The surface covered by the binder is mostly helical. It combines nonpolar leucine, valine and alanine side chains with lysines, an aspartate, an arginine and a tyrosine, and it extends onto loops that carry glutamates. It belongs to an addiction module antidote protein from Pseudomonadota, and the binder is a nanobody. All structures and binding outcomes described here are computational predictions, and none comes from an assay.

The target sequence, which may be one domain of the protein: MSESGSSHDSLSPVDLKLLQKAFATGDQAVIVDALGVVARAKGMTAVAQATGVTRKALYIALGEGGNPRFSTLLAVADALGFRLQVAEKK

The starting nanobody: QVQLVESGGGLVQAGGSLRLSCAASGSISSFRVMGWYRQAPGKQRELVAVITKYGLIIYADSVEGRSTISSDNAKNTVYLQLSSLKPEDTAVYYCNAISGGRDGPRWGWDYWGQGTQVTVSS

Here is the predicted structure of the unmutated complex.
Amino acid sequence: MSESGSSHDSLSPVDLKLLQKAFATGDQAVIVDALGVVARAKGMTAVAQATGVTRKALYIALGEGGNPRFSTLLAVADALGFRLQVAEKK
Amino acid sequence: QVQLVESGGGLVQAGGSLRLSCAASGSISSFRVMGWYRQAPGKQRELVAVITKYGLIIYADSVEGRSTISSDNAKNTVYLQLSSLKPEDTAVYYCNAISGGRDGPRWGWDYWGQGTQVTVSS
Repeated sequence: MSESGSSHDSLSPVDLKLLQKAFATGDQAVIVDALGVVARAKGMTAVAQATGVTRKALYIALGEGGNPRFSTLLAVADALGFRLQVAEKK
Repeated sequence: QVQLVESGGGLVQAGGSLRLSCAASGSISSFRVMGWYRQAPGKQRELVAVITKYGLIIYADSVEGRSTISSDNAKNTVYLQLSSLKPEDTAVYYCNAISGGRDGPRWGWDYWGQGTQVTVSS
């Protein structure tokens, strides 16, 4: 209901900026926290449905101390509207 | 239950500064994210600034370079310093926090303050 099909699918510029900064740290806790923030802003029920995991499993995976499977990370990225890319580390 | 109380709003001339405060009824070290949103009349609420538990800080482009978000764990308070204020900064400013914590109905729950009005006159 709250995440109806009439909602925007695009990732907001601020959310994208948060994710970019988080991933650049290479720190799992920082990255998981940022994913959780953005996922909650989009609606955890909608993200759970799009990723195919239960709402509870998503809260655990993206919560404090979360350690999502890489497959969950990829599904969440897709659901949130971003993709992972590689860049050369200097 | 957690309560967030904003203060520090008011009327200010363009070019001026304000420091907004958001006092939490509990420890702010327990929140994953705290931040500030604003809503001008007839517009949608928009993000102004966030600070995460792990120290990431993000500003909306409209305030980057003229705002500073910070926290004081001892006072359980988050601040937003706004400078070089413009009439388009006129809005109600809301404090927001996202709980970090264990399982339960309040884990990951948004908390919102009642808002504080900022009015920038030209």

Numbering runs sequentially along each chain and follows no antibody scheme.

The first variant makes the change K53R in CDR2 and is expected to be a far stronger binder than the start. The starting design cannot be placed reliably on the target, so the lysine's contacts are unknown. R53 forms salt bridges with target D33 and E64. Both side chains are positive, which suggests that arginine's longer reach and broad guanidinium group are what suit these carboxylates. This variant becomes the running best.

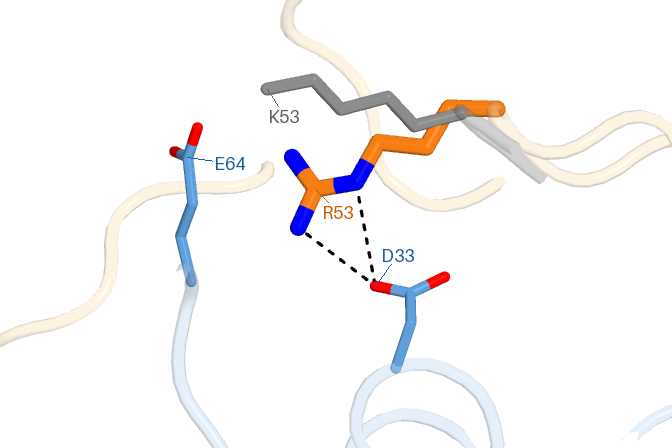
K53R with target D33 and E64; close-ups show the old side chain in gray, the new one in orange and target residues in blue. Dashes in these pictures mark polar contacts in a single prediction; the text counts only contacts that most of the models share.

With I57T, also in CDR2, predicted binding stays about the same. The isoleucine only grazes target K21, while the threonine hydrogen-bonds to it through the binder's backbone. Such a bond needs no particular side chain, and it brings no evident gain here. I57 stays.

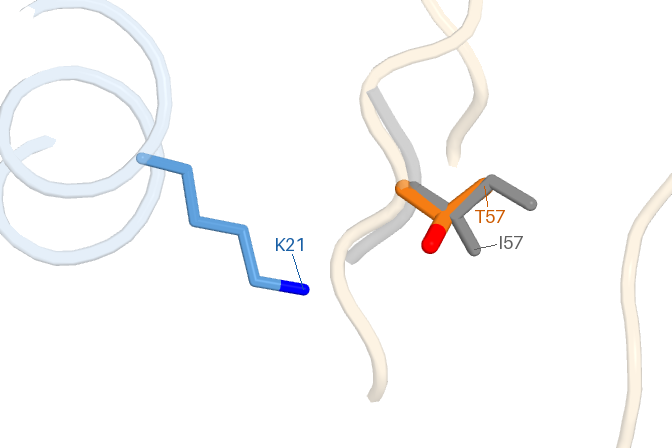
I57T beside target K21.

Changing the next residue, I58S, gives what is expected to be a stronger binder. I58 lies against target V14, K17, L18 and K21. The smaller serine still touches V14 and L18 and adds a hydrogen bond to the backbone of V14. Nearby, binder V50 and T52 settle against target L18, and the backbone of binder Y59 hydrogen-bonds to target K17. Removing bulk probably lets this whole stretch sit closer to the helix. S58 joins R53 in the running best.

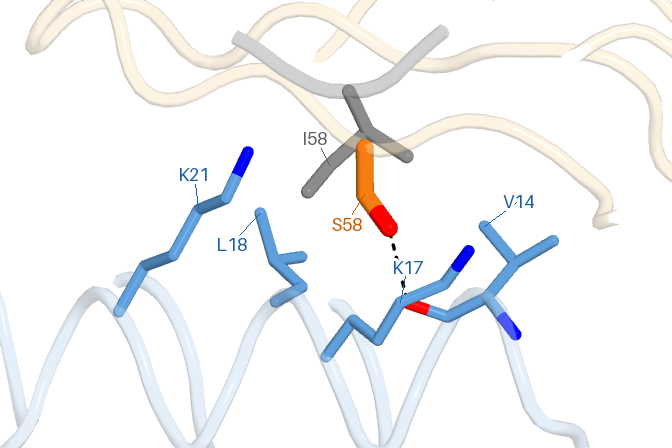
I58S among target V14, K17, L18 and K21.

The R53Y variant is expected to be a weaker binder than the running best. The salt bridges from position 53 to target D33 and E64 disappear, and the tyrosine only brushes D33. Binder R102 picks up packing and a salt bridge with target E64, apparently too little to make up for a neutral ring in this acidic spot. R53 is retained.

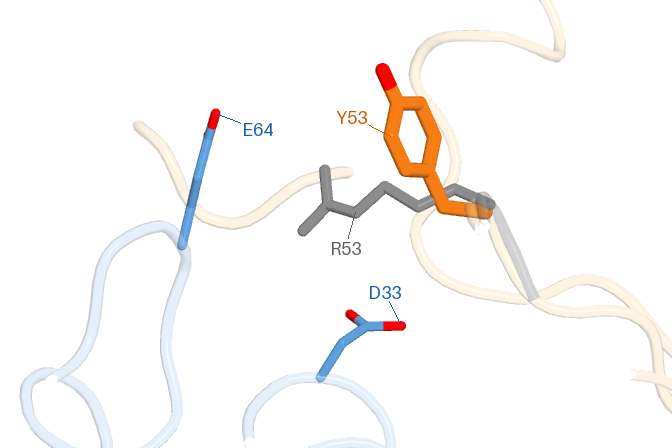
R53Y with target D33 and E64.

For S58Y, the expectation is a far weaker binder. Where serine fits against target V14 and L18, the tyrosine variant has no dependable binding geometry, so its contacts cannot be read. Crowding is a plausible cause, since the predictions worsen with size from serine to isoleucine to tyrosine. The change is dropped.

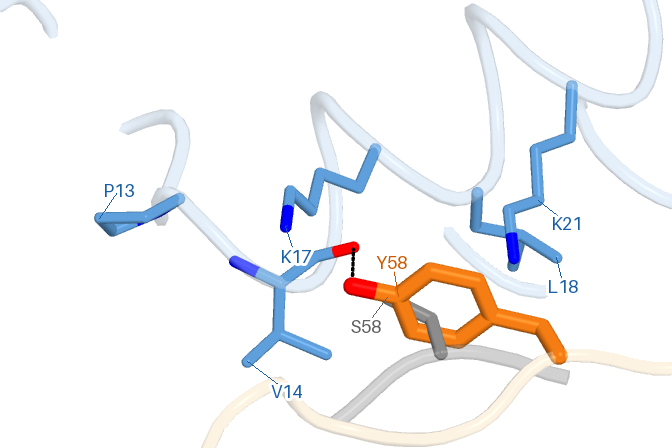
S58Y with target P13, V14, K17, L18 and K21.

A variant combining R32Q in CDR1 with R106S in CDR3 is expected to be a stronger binder. R32 forms a salt bridge with target D33, hydrogen-bonds to the backbones of D33 and L62, and rests against D33, G36 and V37. Q32 has a smaller footprint, hydrogen-bonding to both the backbone and side chain of D33 and keeping the V37 contact. Binder R53 now also packs against D33, perhaps because a second arginine no longer competes for it. Position 106 has no lasting target contact in either form. That points toward Q32, but neither change is tested alone, so the gain belongs to the pair. Both are carried forward.

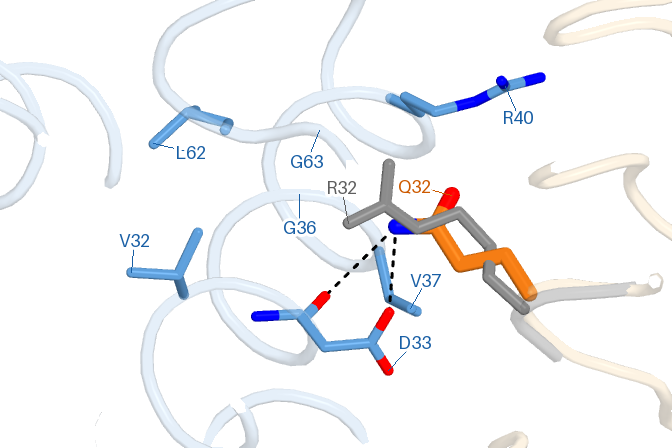
R32Q with target D33, G36, V37, L62 and their neighbours.

R102I in CDR3 is expected to make neither a stronger nor a weaker binder. The arginine's faint contact with target E64 goes, and the isoleucine finds no stable partner. Target R40 also loses its hydrogen bond to the backbone of binder G108 and its salt bridge with binder D110, which suggests that these links contribute little. The running best is unchanged.

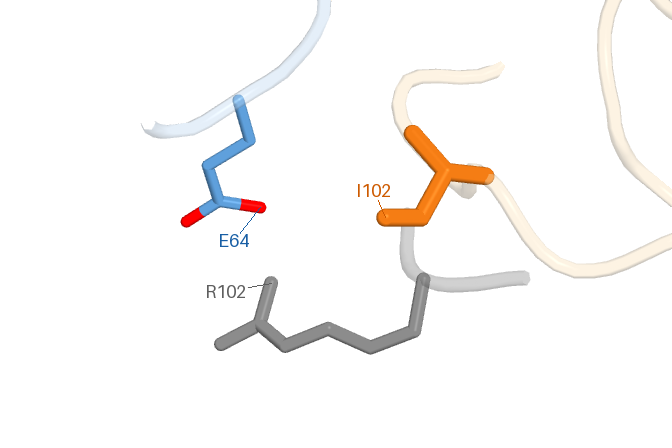
R102I near target E64.

The W107L variant is predicted to bind about as well as the running best. Leucine lies against target Y59 as tryptophan does, although the salt bridge between binder D110 and target R40 is lost. The contact does not seem to need a large aromatic ring, but with nothing gained, W107 stays.

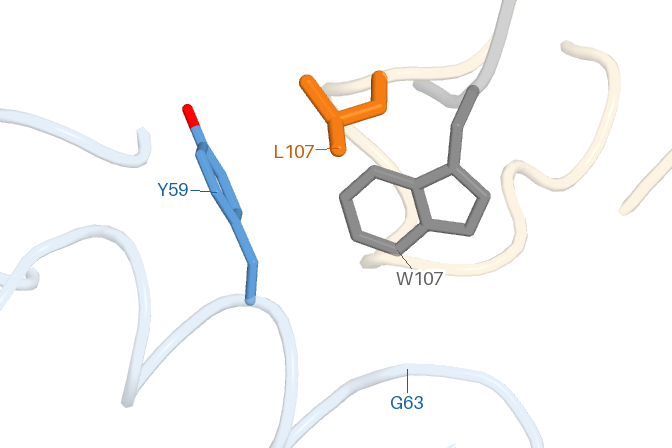
W107L with target Y59 and G63.

Pairing R53Y with W109D yields a variant expected to be a weaker binder. Tyrosine again replaces the packing and salt bridges at target D33 and E64 with a marginal touch on D33. In CDR3, W109 skims target R40, whereas D109 makes no consistent contact despite its complementary charge. Binder R102 comes to rest against target E64, and binder D110 loses its bridge to R40. The earlier R53Y result makes position 53 a likely cause, while the effect of W109D remains unresolved. Neither change is kept.

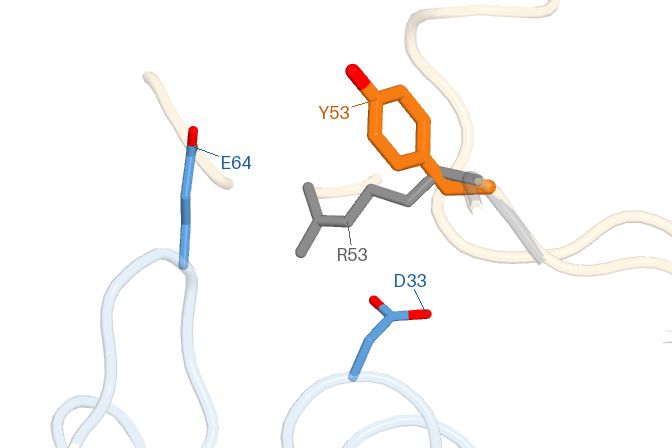
R53Y, from the paired variant, with target D33 and E64.

G104T leaves the expected binding strength about level. Neither glycine nor threonine engages the target persistently from this CDR3 position, and the backbone hydrogen bond from binder G108 to target R40 drops out at no apparent cost. G104 remains.

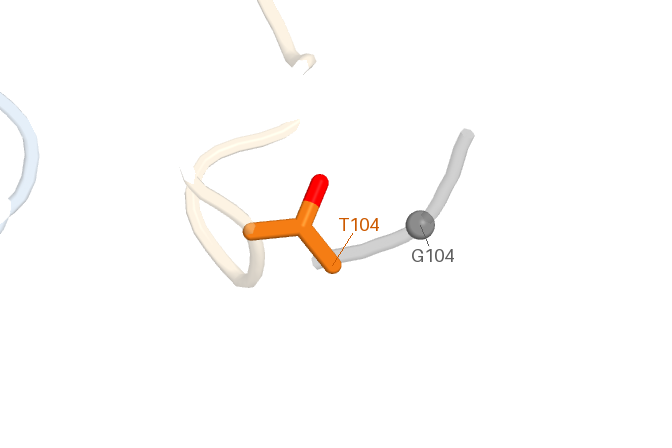
G104T, with the earlier binder overlaid on the new pose and no target residue near enough to draw.

A comparable binder is also expected from G100P. The glycine is at the fringe of target E64, and the proline has no settled contact. The loop seems to tolerate a stiffer backbone without benefiting from it, and the change is set aside.

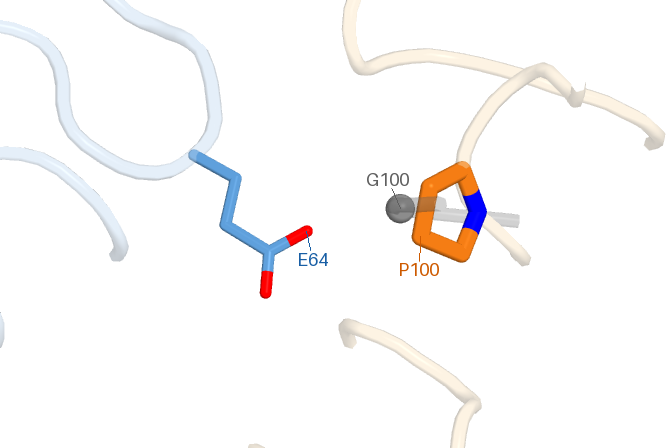
G100P near target E64.

W107G removes an entire side chain, and predicted binding is essentially unchanged. Packing against target Y59 dwindles to glancing contacts with R40 and Y59, and binder G108 and D110 lose their links to R40. Together with W107L, this implies that the tryptophan touches the target without supplying much of the modelled affinity. The running best stands.

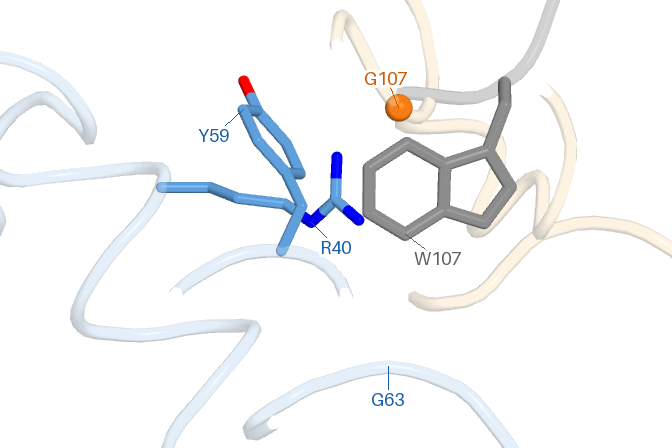
W107G with target R40, Y59 and G63.

The R102S variant is expected to be a binder of similar strength. Serine gives up the arginine's slight contact with target E64 and forms no lasting one of its own. Charged, nonpolar and small polar residues all fare alike here, possibly because binder R53 already pairs with that glutamate. The change is not adopted.

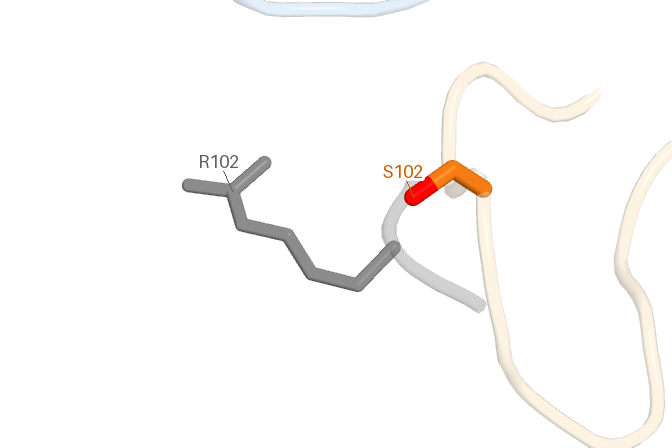
R102S, with the earlier binder superimposed on the new pose and no target residue within drawing range.

Together, L56F in CDR2 and G100L in CDR3 are expected to produce a far weaker binder. In the running best, L56 nestles among target L18, K21, A22 and V30, while G100 hardly reaches target E64. The variant cannot be positioned with confidence, leaving no new contacts to compare. A rigid phenyl ring may overfill the largely nonpolar patch that holds leucine, and the tolerance of proline at 100 fits that reading. Leucine at 100 could cause trouble of its own, however, so the blame cannot be assigned. Both changes are discarded.

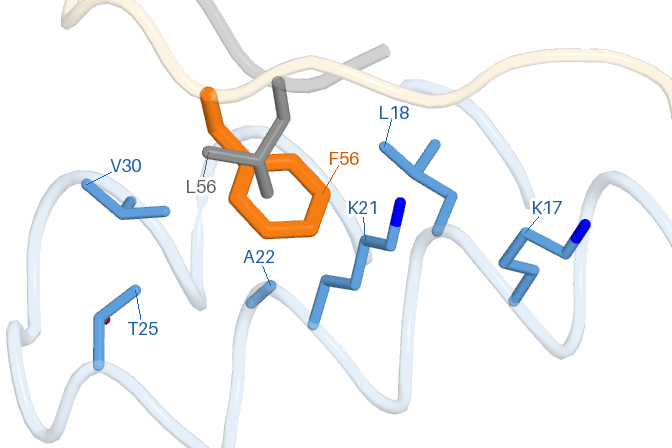
L56F among target K17, L18, K21, A22, T25 and V30.

With G108A, expected binding is on a par with the running best. The glycine's backbone hydrogen bond to target R40 gives way to light alanine contacts with target R40 and Y59, and the salt bridge from binder D110 is lost. Once more the polar links to R40 look dispensable. G108 is kept.

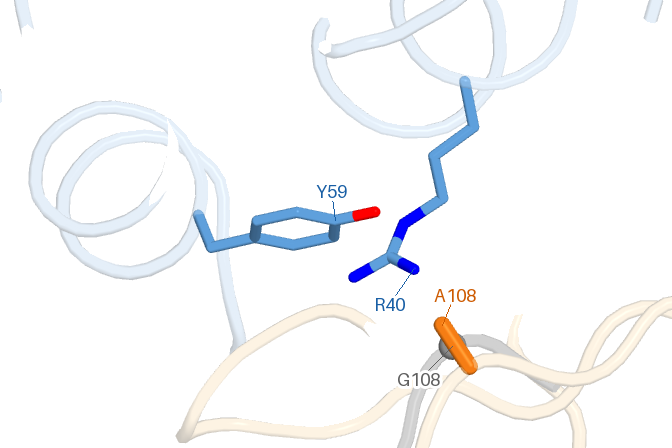
G108A with target R40 and Y59.

Combining G100P with G101T makes no appreciable difference to predicted binding. Both glycines lie just within reach of target E64. In the variant, P100 brushes target R40 and T101 packs against target Y59, while binder G108 and D110 let go of R40. CDR3 appears to exchange one set of modest contacts for another, and neither change is carried forward.

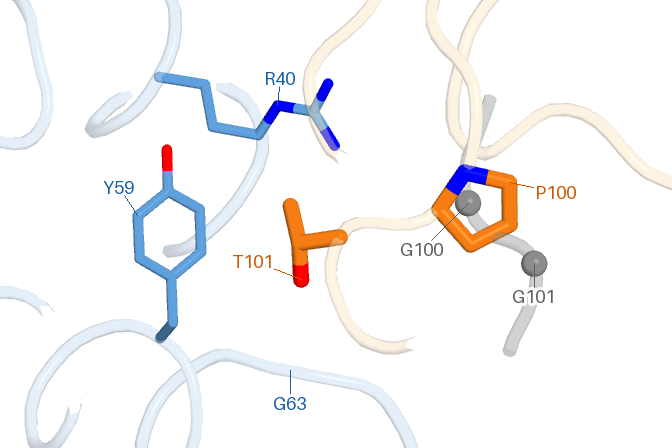
G100P and G101T with target R40, Y59 and G63, the earlier binder overlaid on the new pose.

The best design overall carries R32Q, K53R, I58S and R106S. It is expected to be a far stronger binder than the start, although confidence in its predicted interface is only moderate.

Its sequence: QVQLVESGGGLVQAGGSLRLSCAASGSISSFQVMGWYRQAPGKQRELVAVITRYGLISYADSVEGRSTISSDNAKNTVYLQLSSLKPEDTAVYYCNAISGGRDGPSWGWDYWGQGTQVTVSS

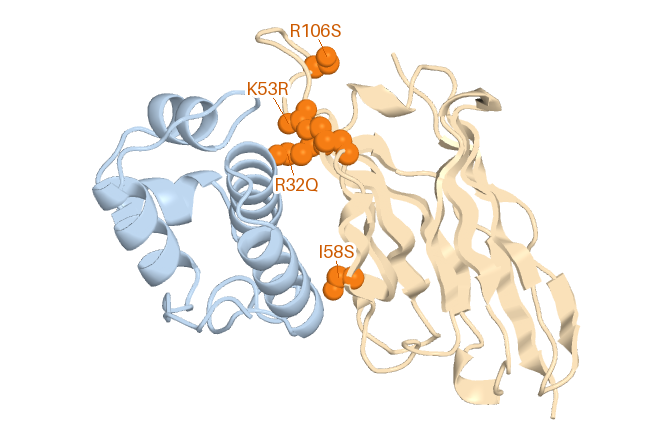
The whole final complex, with the target in pale blue, the binder in pale orange and side chains that differ from the start as orange spheres.

The predictions favor an interface carried mainly by CDR2. Position 53 calls for arginine, bridging target D33 and E64, and position 58 for a small residue such as serine against target V14 and L18. Leucine at 56 sits in the nonpolar patch around target L18, A22 and V30. These are supported by binder V50 and T52 on target L18, and binder Y54 on target A29, V30 and D33. In CDR1, neutral, hydrogen-bonding glutamine at 32 is favored, at least when paired with serine at 106. From the framework, binder L47 touches target V14, and binder D61 and E64 form salt bridges with target K17, though no variant tests their worth.

CDR3 reaches target R40 and Y59, but no change confined to that loop moves predicted binding appreciably. The choices to avoid, as modelled, are lysine or tyrosine at 53, a bulky side chain at 58, and phenylalanine at 56 together with leucine at 100.